# Fitting a minibinder to a strand and helix of an ASCH domain

An exposed β-strand poses a double chemical problem for a binder. Its backbone needs hydrogen-bond partners in the proper register, while the side chains around it need neighbors of matching shape and polarity. The site considered here, on an ASCH domain-containing protein, combined such a strand with a nearby helix bearing both nonpolar and charged groups.

Target sequence: MINILLSVRRPFSGKILSGEKKWELRKNAPRLNKGDSVTLWLYESGKDGKRAIIGKCRLVVTASLYLYPPKGISELAIKNACVTEEHLRNYLPCYVWGVQDPVRISTVPLSDIGLTRPPQSWQYISPAQAAILERRIA

Starting minibinder, 74 residues: GKTYDVPLDLTFVDGNKYIFEAEIIPLGKGKPNKVYYALYDAKTGKELSKKEQEAVVKKYKKFFDSIEKFPNDQ

Predicted complex (target, then binder):
């Protein structure tokens, strides 16, 4: 069981939780091992955001997007990542994080899991930290 | 209309890795896309058998559905 805390700004945080955004784009990808499950806990960052953990989803696949992707892959990335062509062009090369099964939760401040600041992009969290978050859903 | 090339180096969370290459041909509104694809074992580089490729697509159906249904879900 792997748990990841992921910083996401509006409107992308809401688009993940609605299921509209199926591909999250990042500059790296977590290490995936056989038999693992991966939960992504979403921290809504930014001055317009909740500045708290607002939900979760499952990571199911990663893929590489190279600097000059063919038009077909670019169009899929634009649609599934809910970004503009210009945003994608300026962010490449990157990784797709394919996400599924989003769940909204009541907001949880970082202090509840012993953190004073969010990750710049993402970080692993401990089983004990994840257990606190799971109890908020129950 | 338009064809789409989709080359992806896939790492699924269960540890399975593939090279996925597809040509996606939209057939118009309300029609499923025509998809020509190949899956390769990422470690050996060998193309999977037809039976094996069908099993992979079925195993990860939600992911491959998102590729195959675009752009026909508009």
């Amino acid at each position: 069981m792997i748990n990841i805390l992921l910083s996401v700004r509006r409107p992308f945080s809401g688009k993940i939780l609605s299921g509209e955004k199926k591909w999250e784009l990042r500059k790296n990808a977590p290490r995936l091992n056989k038999g693992d499950s991966v939960t992504l806990w979403l921290y809504e960052s930014g001055k317009d955001g909740k500045r708290a953990i607002i939900g979760k989803c499952r990571l199911v696949v990663t893929a590489s997007l190279y600097l000059y992707p063919p038009k077909g892959i670019s169009e899929l990335a634009i649609k599934n990542a809910c970004v503009t062509e210009e945003h994608l062009r300026n962010y490449l090369p990157c990784y797709v994080w394919g996400v599924q099964d989003p769940v909204r939760i009541s907001t949880v401040p970082l202090s509840d899991i012993g953190l004073t600041r969010p990750p710049q992009s993402w970080q692993y969290i401990s089983p004990a930290q994840a257990a606190i978050l799971e109890r908020r859903i129950a | 209309g338009k064809t789409y090339d989709v080359p992806l180096d896939l790492t699924f969370v269960d540890g399975n890795k593939y090279i996925f290459e597809a040509e996606i041909i939209p057939l118009g509104k309300g029609k499923p896309n025509k998809v020509y694809y190949a899956l390769y074992d990422a470690k050996t580089g060998k193309e999977l058998s037809k039976k094996e490729q069908e099993a992979v697509v079925k195993k990860y159906k939600k992911f491959f559905d998102s590729i195959e249904k675009f752009p026909n879900d508009q």

All structures were predicted, and every effect on binding was judged from a model's assessment of the interface, not measured. Each candidate was made from the working design, the best one so far, and compared with it.

## The helical face and its surroundings

The first candidate carried F70K. In the starting design, this loop phenylalanine lay against E75, L76 and K79 of the target helix. Predicted affinity was much lower. The lysine found no lasting partner, and contacts shifted elsewhere, with binder F20 and I24 reaching target I73 and G72. A broad ring probably covered the leucine and the hydrocarbon parts of its charged neighbors better than a flexible, charged chain could.

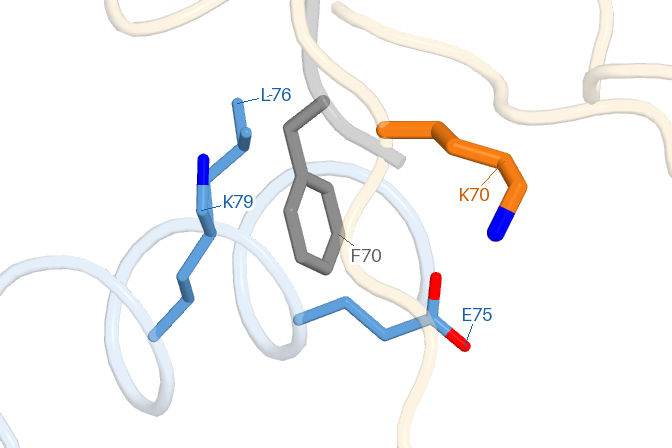
F70K beside target E75, L76 and K79, with the old side chain gray, the new one orange and target residues blue. These views use one predicted model apiece and draw its polar contacts as dashes; only those that persist from model to model count as bonds in the text.

The edit V56I enlarged a valine in the binder's first helix that made no regular contact with the target. The calculation favored it, and it entered the working design. Isoleucine also stayed off the interface, but binder V13 now touched target S37, binder F63 met target W23, and binder S66 gained a backbone hydrogen bond with target N80. The added carbon may have adjusted the binder's internal packing.

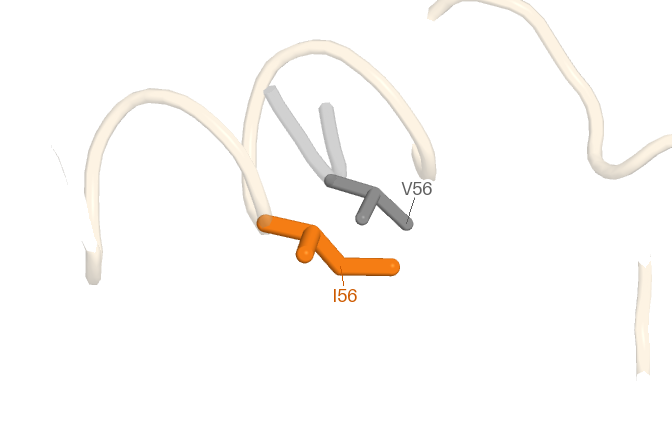
V56I, with no target residue near enough to draw.

## The paired strand and adjoining positions

The next candidate combined L10I in the binder's first strand with I67V in its second helix. The old residues rested on target V61 and L76, respectively. The pair was strongly disfavored. Binder I10 lay against target A63 instead, and binder V67 only grazed target L76. Either branching nearer the backbone or shortening the helical side chain could have spoiled the fit, but their effects were not separated.

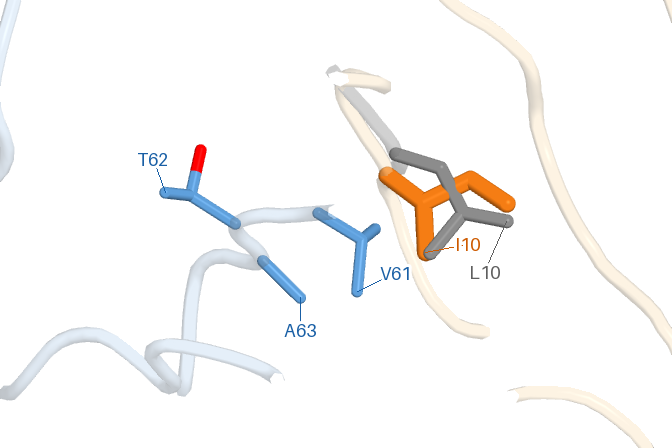
L10I near target V61, T62 and A63.

V13D placed a charge in the loop after the first strand, where valine touched target S37, V38 and V60 and shared a backbone hydrogen bond with V60. Predicted affinity fell. Aspartate kept its interactions with V60 and formed a salt bridge to target R58, but gave up S37 and V38. In this design, the ion pair apparently did not repay the packing lost here and at binder Y4.

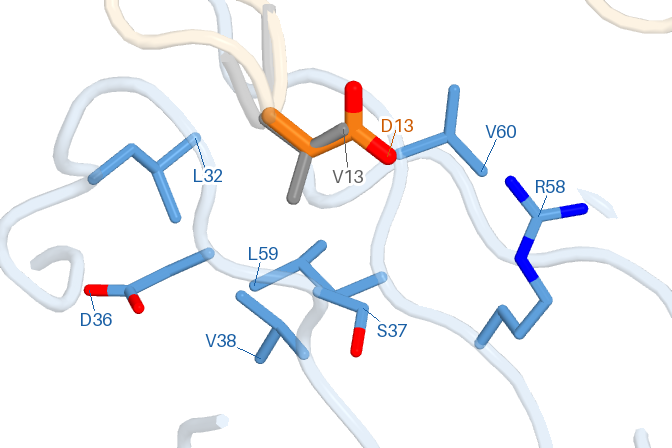
V13D among target residues including S37, V38, R58 and V60.

D9N exchanged an acid for its amide at a strand position that hydrogen-bonded to target Y66. The calculation disfavored this edit by a wide margin. Asparagine lost the bond and merely brushed target T62, A63 and S64. A carboxylate generally accepts a hydrogen bond from tyrosine more strongly than an amide does, which may explain why similar size was not enough.

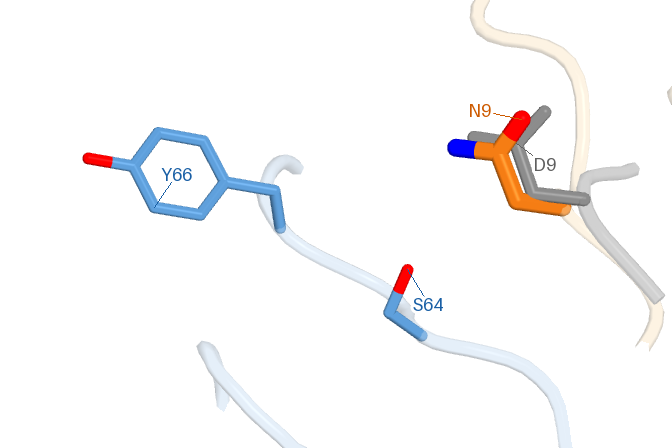
D9N beside target S64 and Y66.

F12W and K69Q were tried together. Binder F12 sat against target V61, whereas binder K69, in the second helix, had no consistent partner. Predicted affinity dropped sharply. The model could not place the binder reliably, so no new contacts could be read, and this candidate alone could not distinguish between the edits.

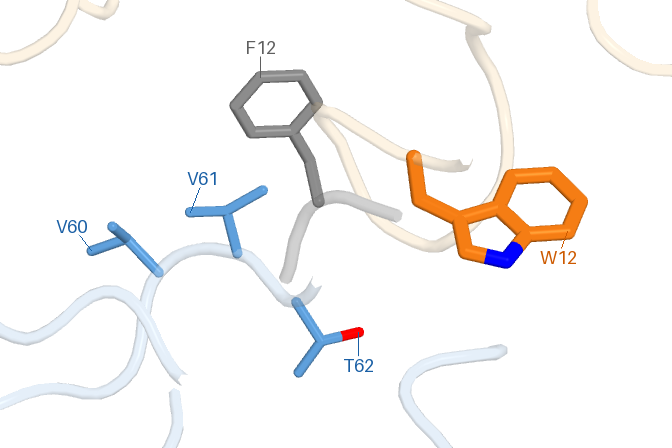
F12W laid onto the earlier design's pose, near target V60, V61 and T62.

K17E and F20L altered the binder's second strand, where neither original residue steadily touched the target. This candidate was heavily disfavored. The replacements also made no lasting contact, yet binder Y4 left target G72 and E75, and binder A22 met target I73. A disturbance of the binder's own fold was possible, though the contacts offered no direct explanation.

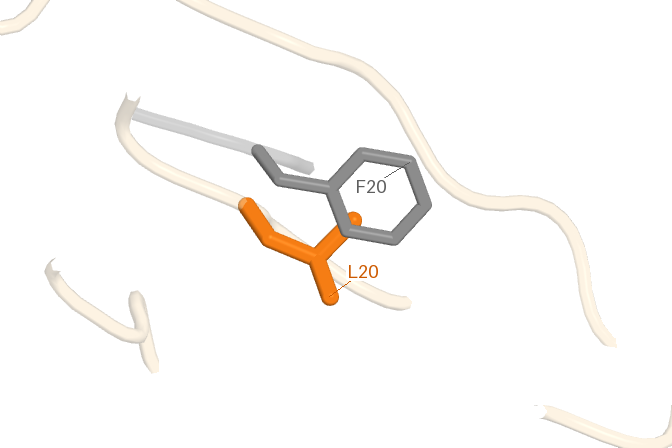
F20L, with no target residue within drawing range.

V6M lengthened a first-strand residue that leaned on target L76. Predicted affinity was lower. Methionine reached target P69 and P70 instead, while binder Y4 lost its packing against the target helix. Compact, β-branched valine suits a strand and probably held this end of the binder in a better position.

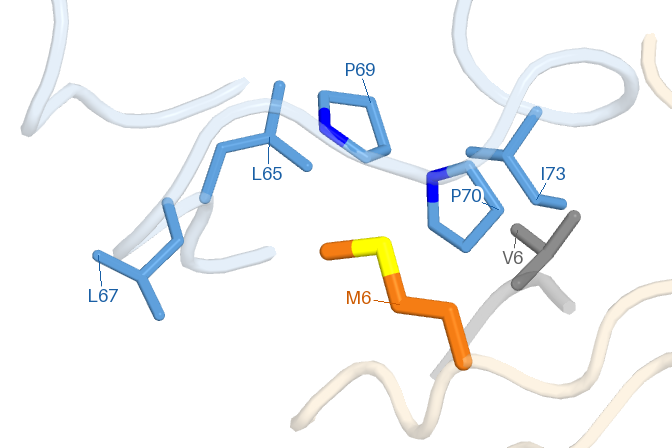
V6M near target P69, P70 and I73, with the old binder laid onto the new pose.

F12W was then made alone, replacing the phenyl ring on target V61 with an indole. The calculation strongly disfavored it, and again the binding arrangement was uncertain. Tryptophan was therefore sufficient to produce a large loss without K69Q. Its larger ring likely did not fit the space beside the paired strands.

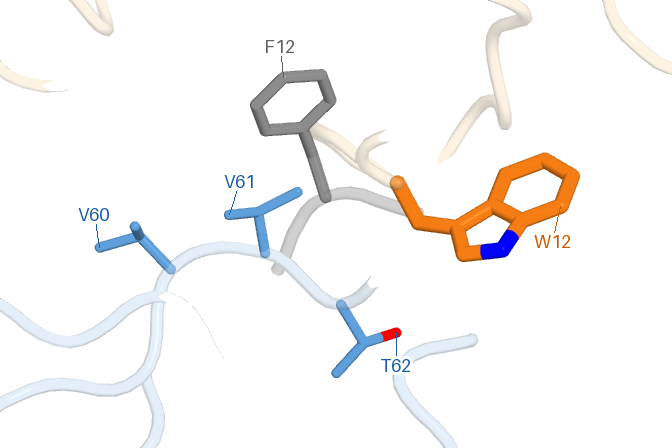
The F12W variant superimposed on the earlier design's pose, with target V60, V61 and T62.

## The binder's helices

S66T added a methyl group in the second helix, where serine hydrogen-bonded to target W23 and made a backbone hydrogen bond with target N80. Predicted affinity rose, and the edit joined V56I in the working design. Threonine preserved those bonds and also touched target K22. It seemed to add packing without sacrificing the hydroxyl.

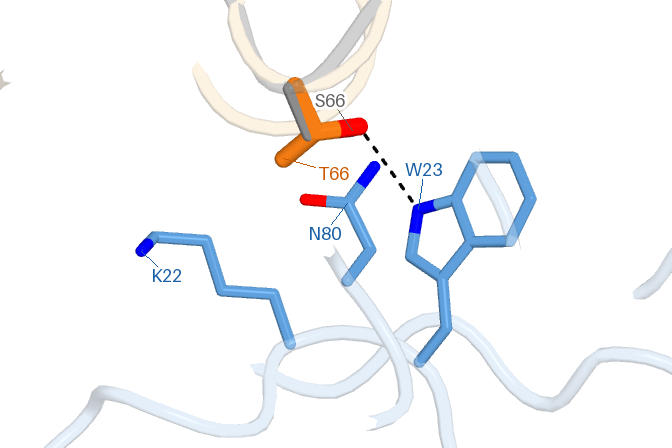
S66T beside target K22, W23 and N80.

One helical turn away, K62L replaced a lysine that lay along target Q100 and formed a salt bridge with target D101. Predicted affinity was far lower, and the model gave no dependable placement for the binder. Leucine cannot form that ion pair, which may have helped orient this particular design.

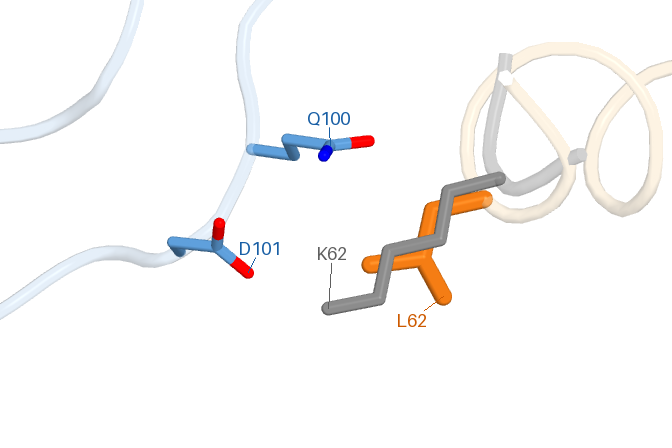
K62L near target Q100 and D101.

E54D and E68F changed a glutamate in each binder helix, neither in steady contact with the target. The pair was favored by the calculation, and both edits were carried forward. Neither new residue engaged the target, so the contacts did not explain the gain, and neither edit could be credited individually.

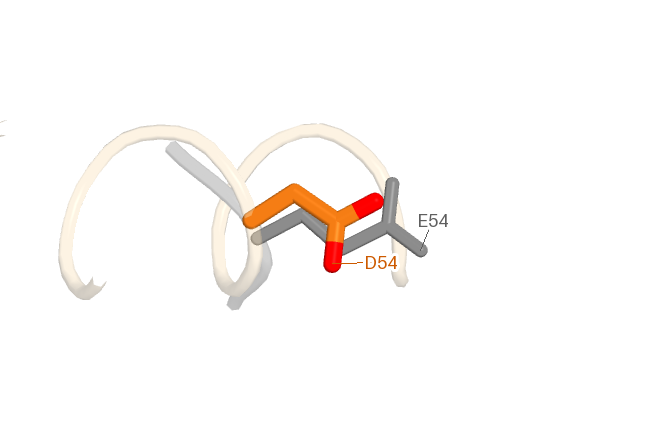
E54D, with no target residue close enough to show.

## The loops and their interface neighbors

V13D was next paired with T66S. Binder V13 touched target S37, V38 and V60, while binder T66 engaged target K22, W23 and N80. Predicted affinity was essentially unchanged, so the working design was kept. Aspartate again paired with target R58, and serine retained its hydrogen bonds but lost K22. Elsewhere, binder Y60 met target V60 and binder D73 formed a salt bridge with target K79, perhaps offsetting the lost packing.

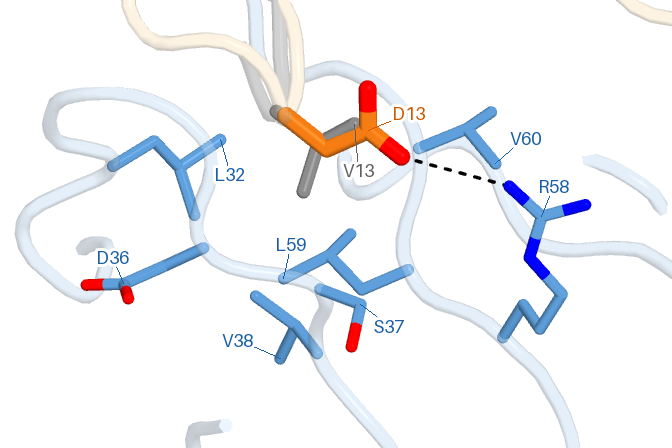
V13D with nearby target residues, including V38, R58 and V60.

D14Y and F70Q edited two binder loops. The aspartate shared a backbone hydrogen bond with target K34, and the phenylalanine covered target E75, L76 and K79. The calculation strongly disfavored the combination. Tyrosine leaned on K34 without the backbone bond, and glutamine reached only L76. Reduced coverage of the helix echoed F70K, although either edit could have contributed.

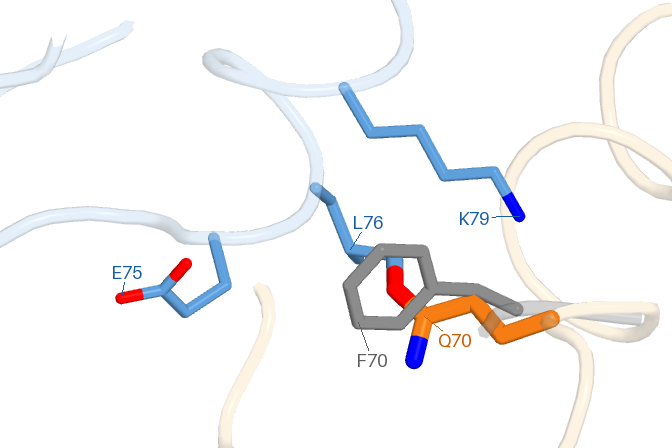
F70Q beside target E75, L76 and K79.

Another candidate joined V13D to K62L, replacing the valine on target S37, V38 and V60 and the lysine on target Q100 and D101. The calculation showed no clear preference, and neither edit was adopted. Aspartate formed its salt bridge to target R58, while leucine kept Q100 but lost D101. Each edit had been disfavored alone in an earlier design. Their effects apparently depended on each other or on the edits adopted since, and the D101 salt bridge was not indispensable.

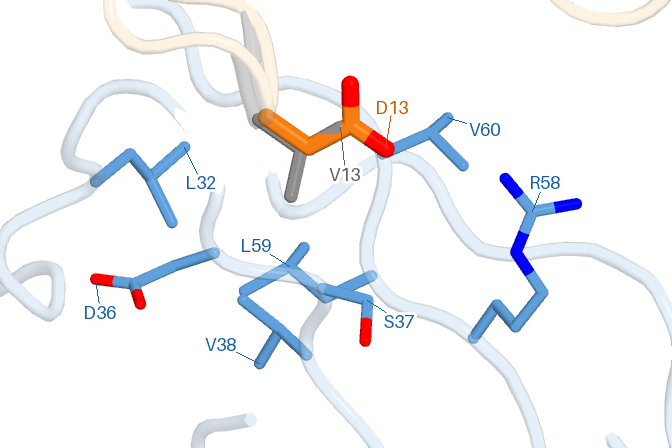
V13D in the region of target S37, V38, R58 and V60.

V13Q and T66H introduced larger polar side chains. The valine had rested on target S37, V38 and V60, and the threonine had contacted target K22, W23 and N80. Predicted affinity declined. Glutamine held on to V60 and hydrogen-bonded to target R58, but left S37 and V38. Histidine touched K22 without the bonds to W23 and N80. Since serine and threonine both made those bonds, their loss was a plausible cause, though not an isolated one.

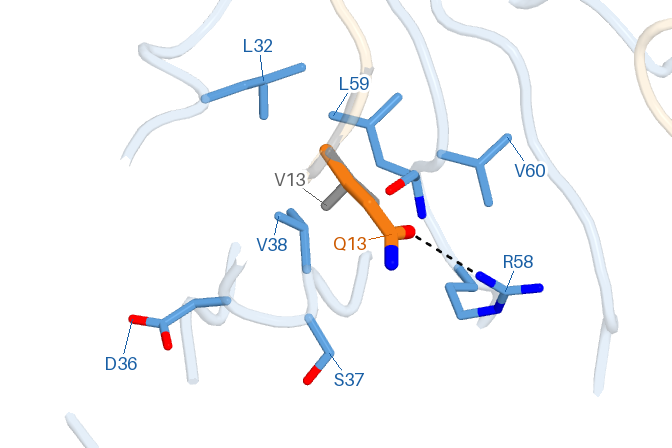
V13Q among target residues including S37, V38, R58 and V60.

L8W and F70I changed a strand leucine that touched target I73 and the loop phenylalanine over target E75, L76 and K79. This candidate was disfavored. Tryptophan lay against target S64, Y66 and Y68 and gained a backbone hydrogen bond with S64, while isoleucine kept L76 and K79 but not E75. The new interactions may not have compensated for reduced packing on the target helix, where binder V6 also lost I73.

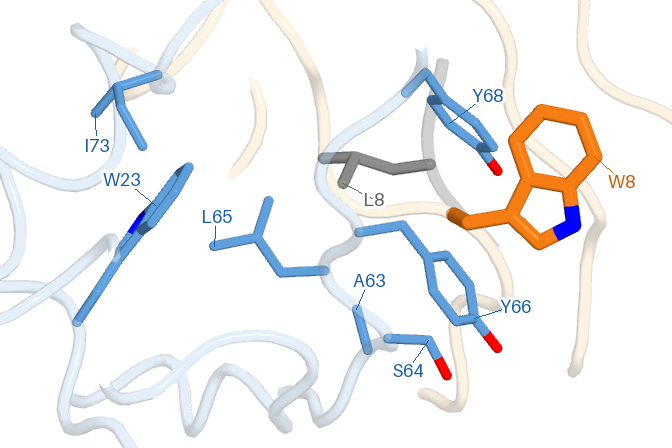
L8W near target residues including S64, Y66, Y68 and I73.

D14S shortened the loop residue whose backbone bonded to that of target K34. Predicted affinity stayed about level, and the edit was not retained. Serine made a backbone hydrogen bond with target G35 instead, suggesting that this position could hold the target loop without a negative charge.

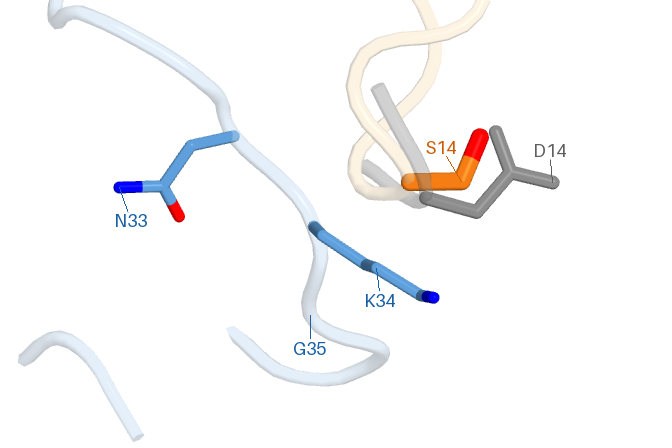
D14S beside target N33, K34 and G35.

## The interface as a whole

The best design carried E54D, V56I, S66T and E68F, and its predicted affinity was much higher than that of the starting design.

Final sequence: GKTYDVPLDLTFVDGNKYIFEAEIIPLGKGKPNKVYYALYDAKTGKELSKKEQDAIVKKYKKFFDTIFKFPNDQ

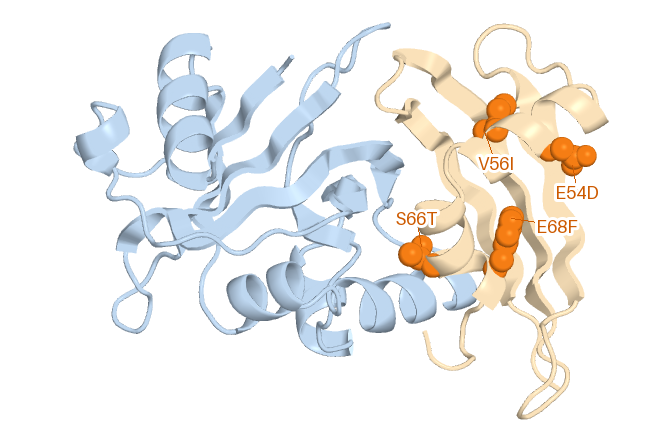
The final complex, with the target pale blue, the binder pale orange and side chains that differ from the start shown as orange spheres.

The predictions favored a binder whose backbone, at T11 and V13, paired with target T62 and V60. Nonpolar side chains surrounded this pairing: binder L10, F12 and F63 gathered on target V61, while binder V6, P7, L8 and I67 covered target I73 and L76 between them. Valine was preferred to methionine at binder position 6, and phenylalanine to tryptophan at 12. Every candidate that replaced binder F70 was disfavored, although only lysine was tested alone.

Among the polar contacts, the calculation favored aspartate at binder position 9, facing target Y66, and a small hydroxyl-bearing residue at 66, facing target W23, with threonine preferred in the direct comparison. Binder position 14 accepted aspartate or serine. Valine at 13 and lysine at 62 were the safer choices, though their value depended on the rest of the binder.

The changes to avoid, on these predictions, were extra bulk along the binder's first strand, removal of the charge at position 9 and loss of the ring over the target helix. Positions away from the target also mattered, as three of the four retained edits made no steady contact with it.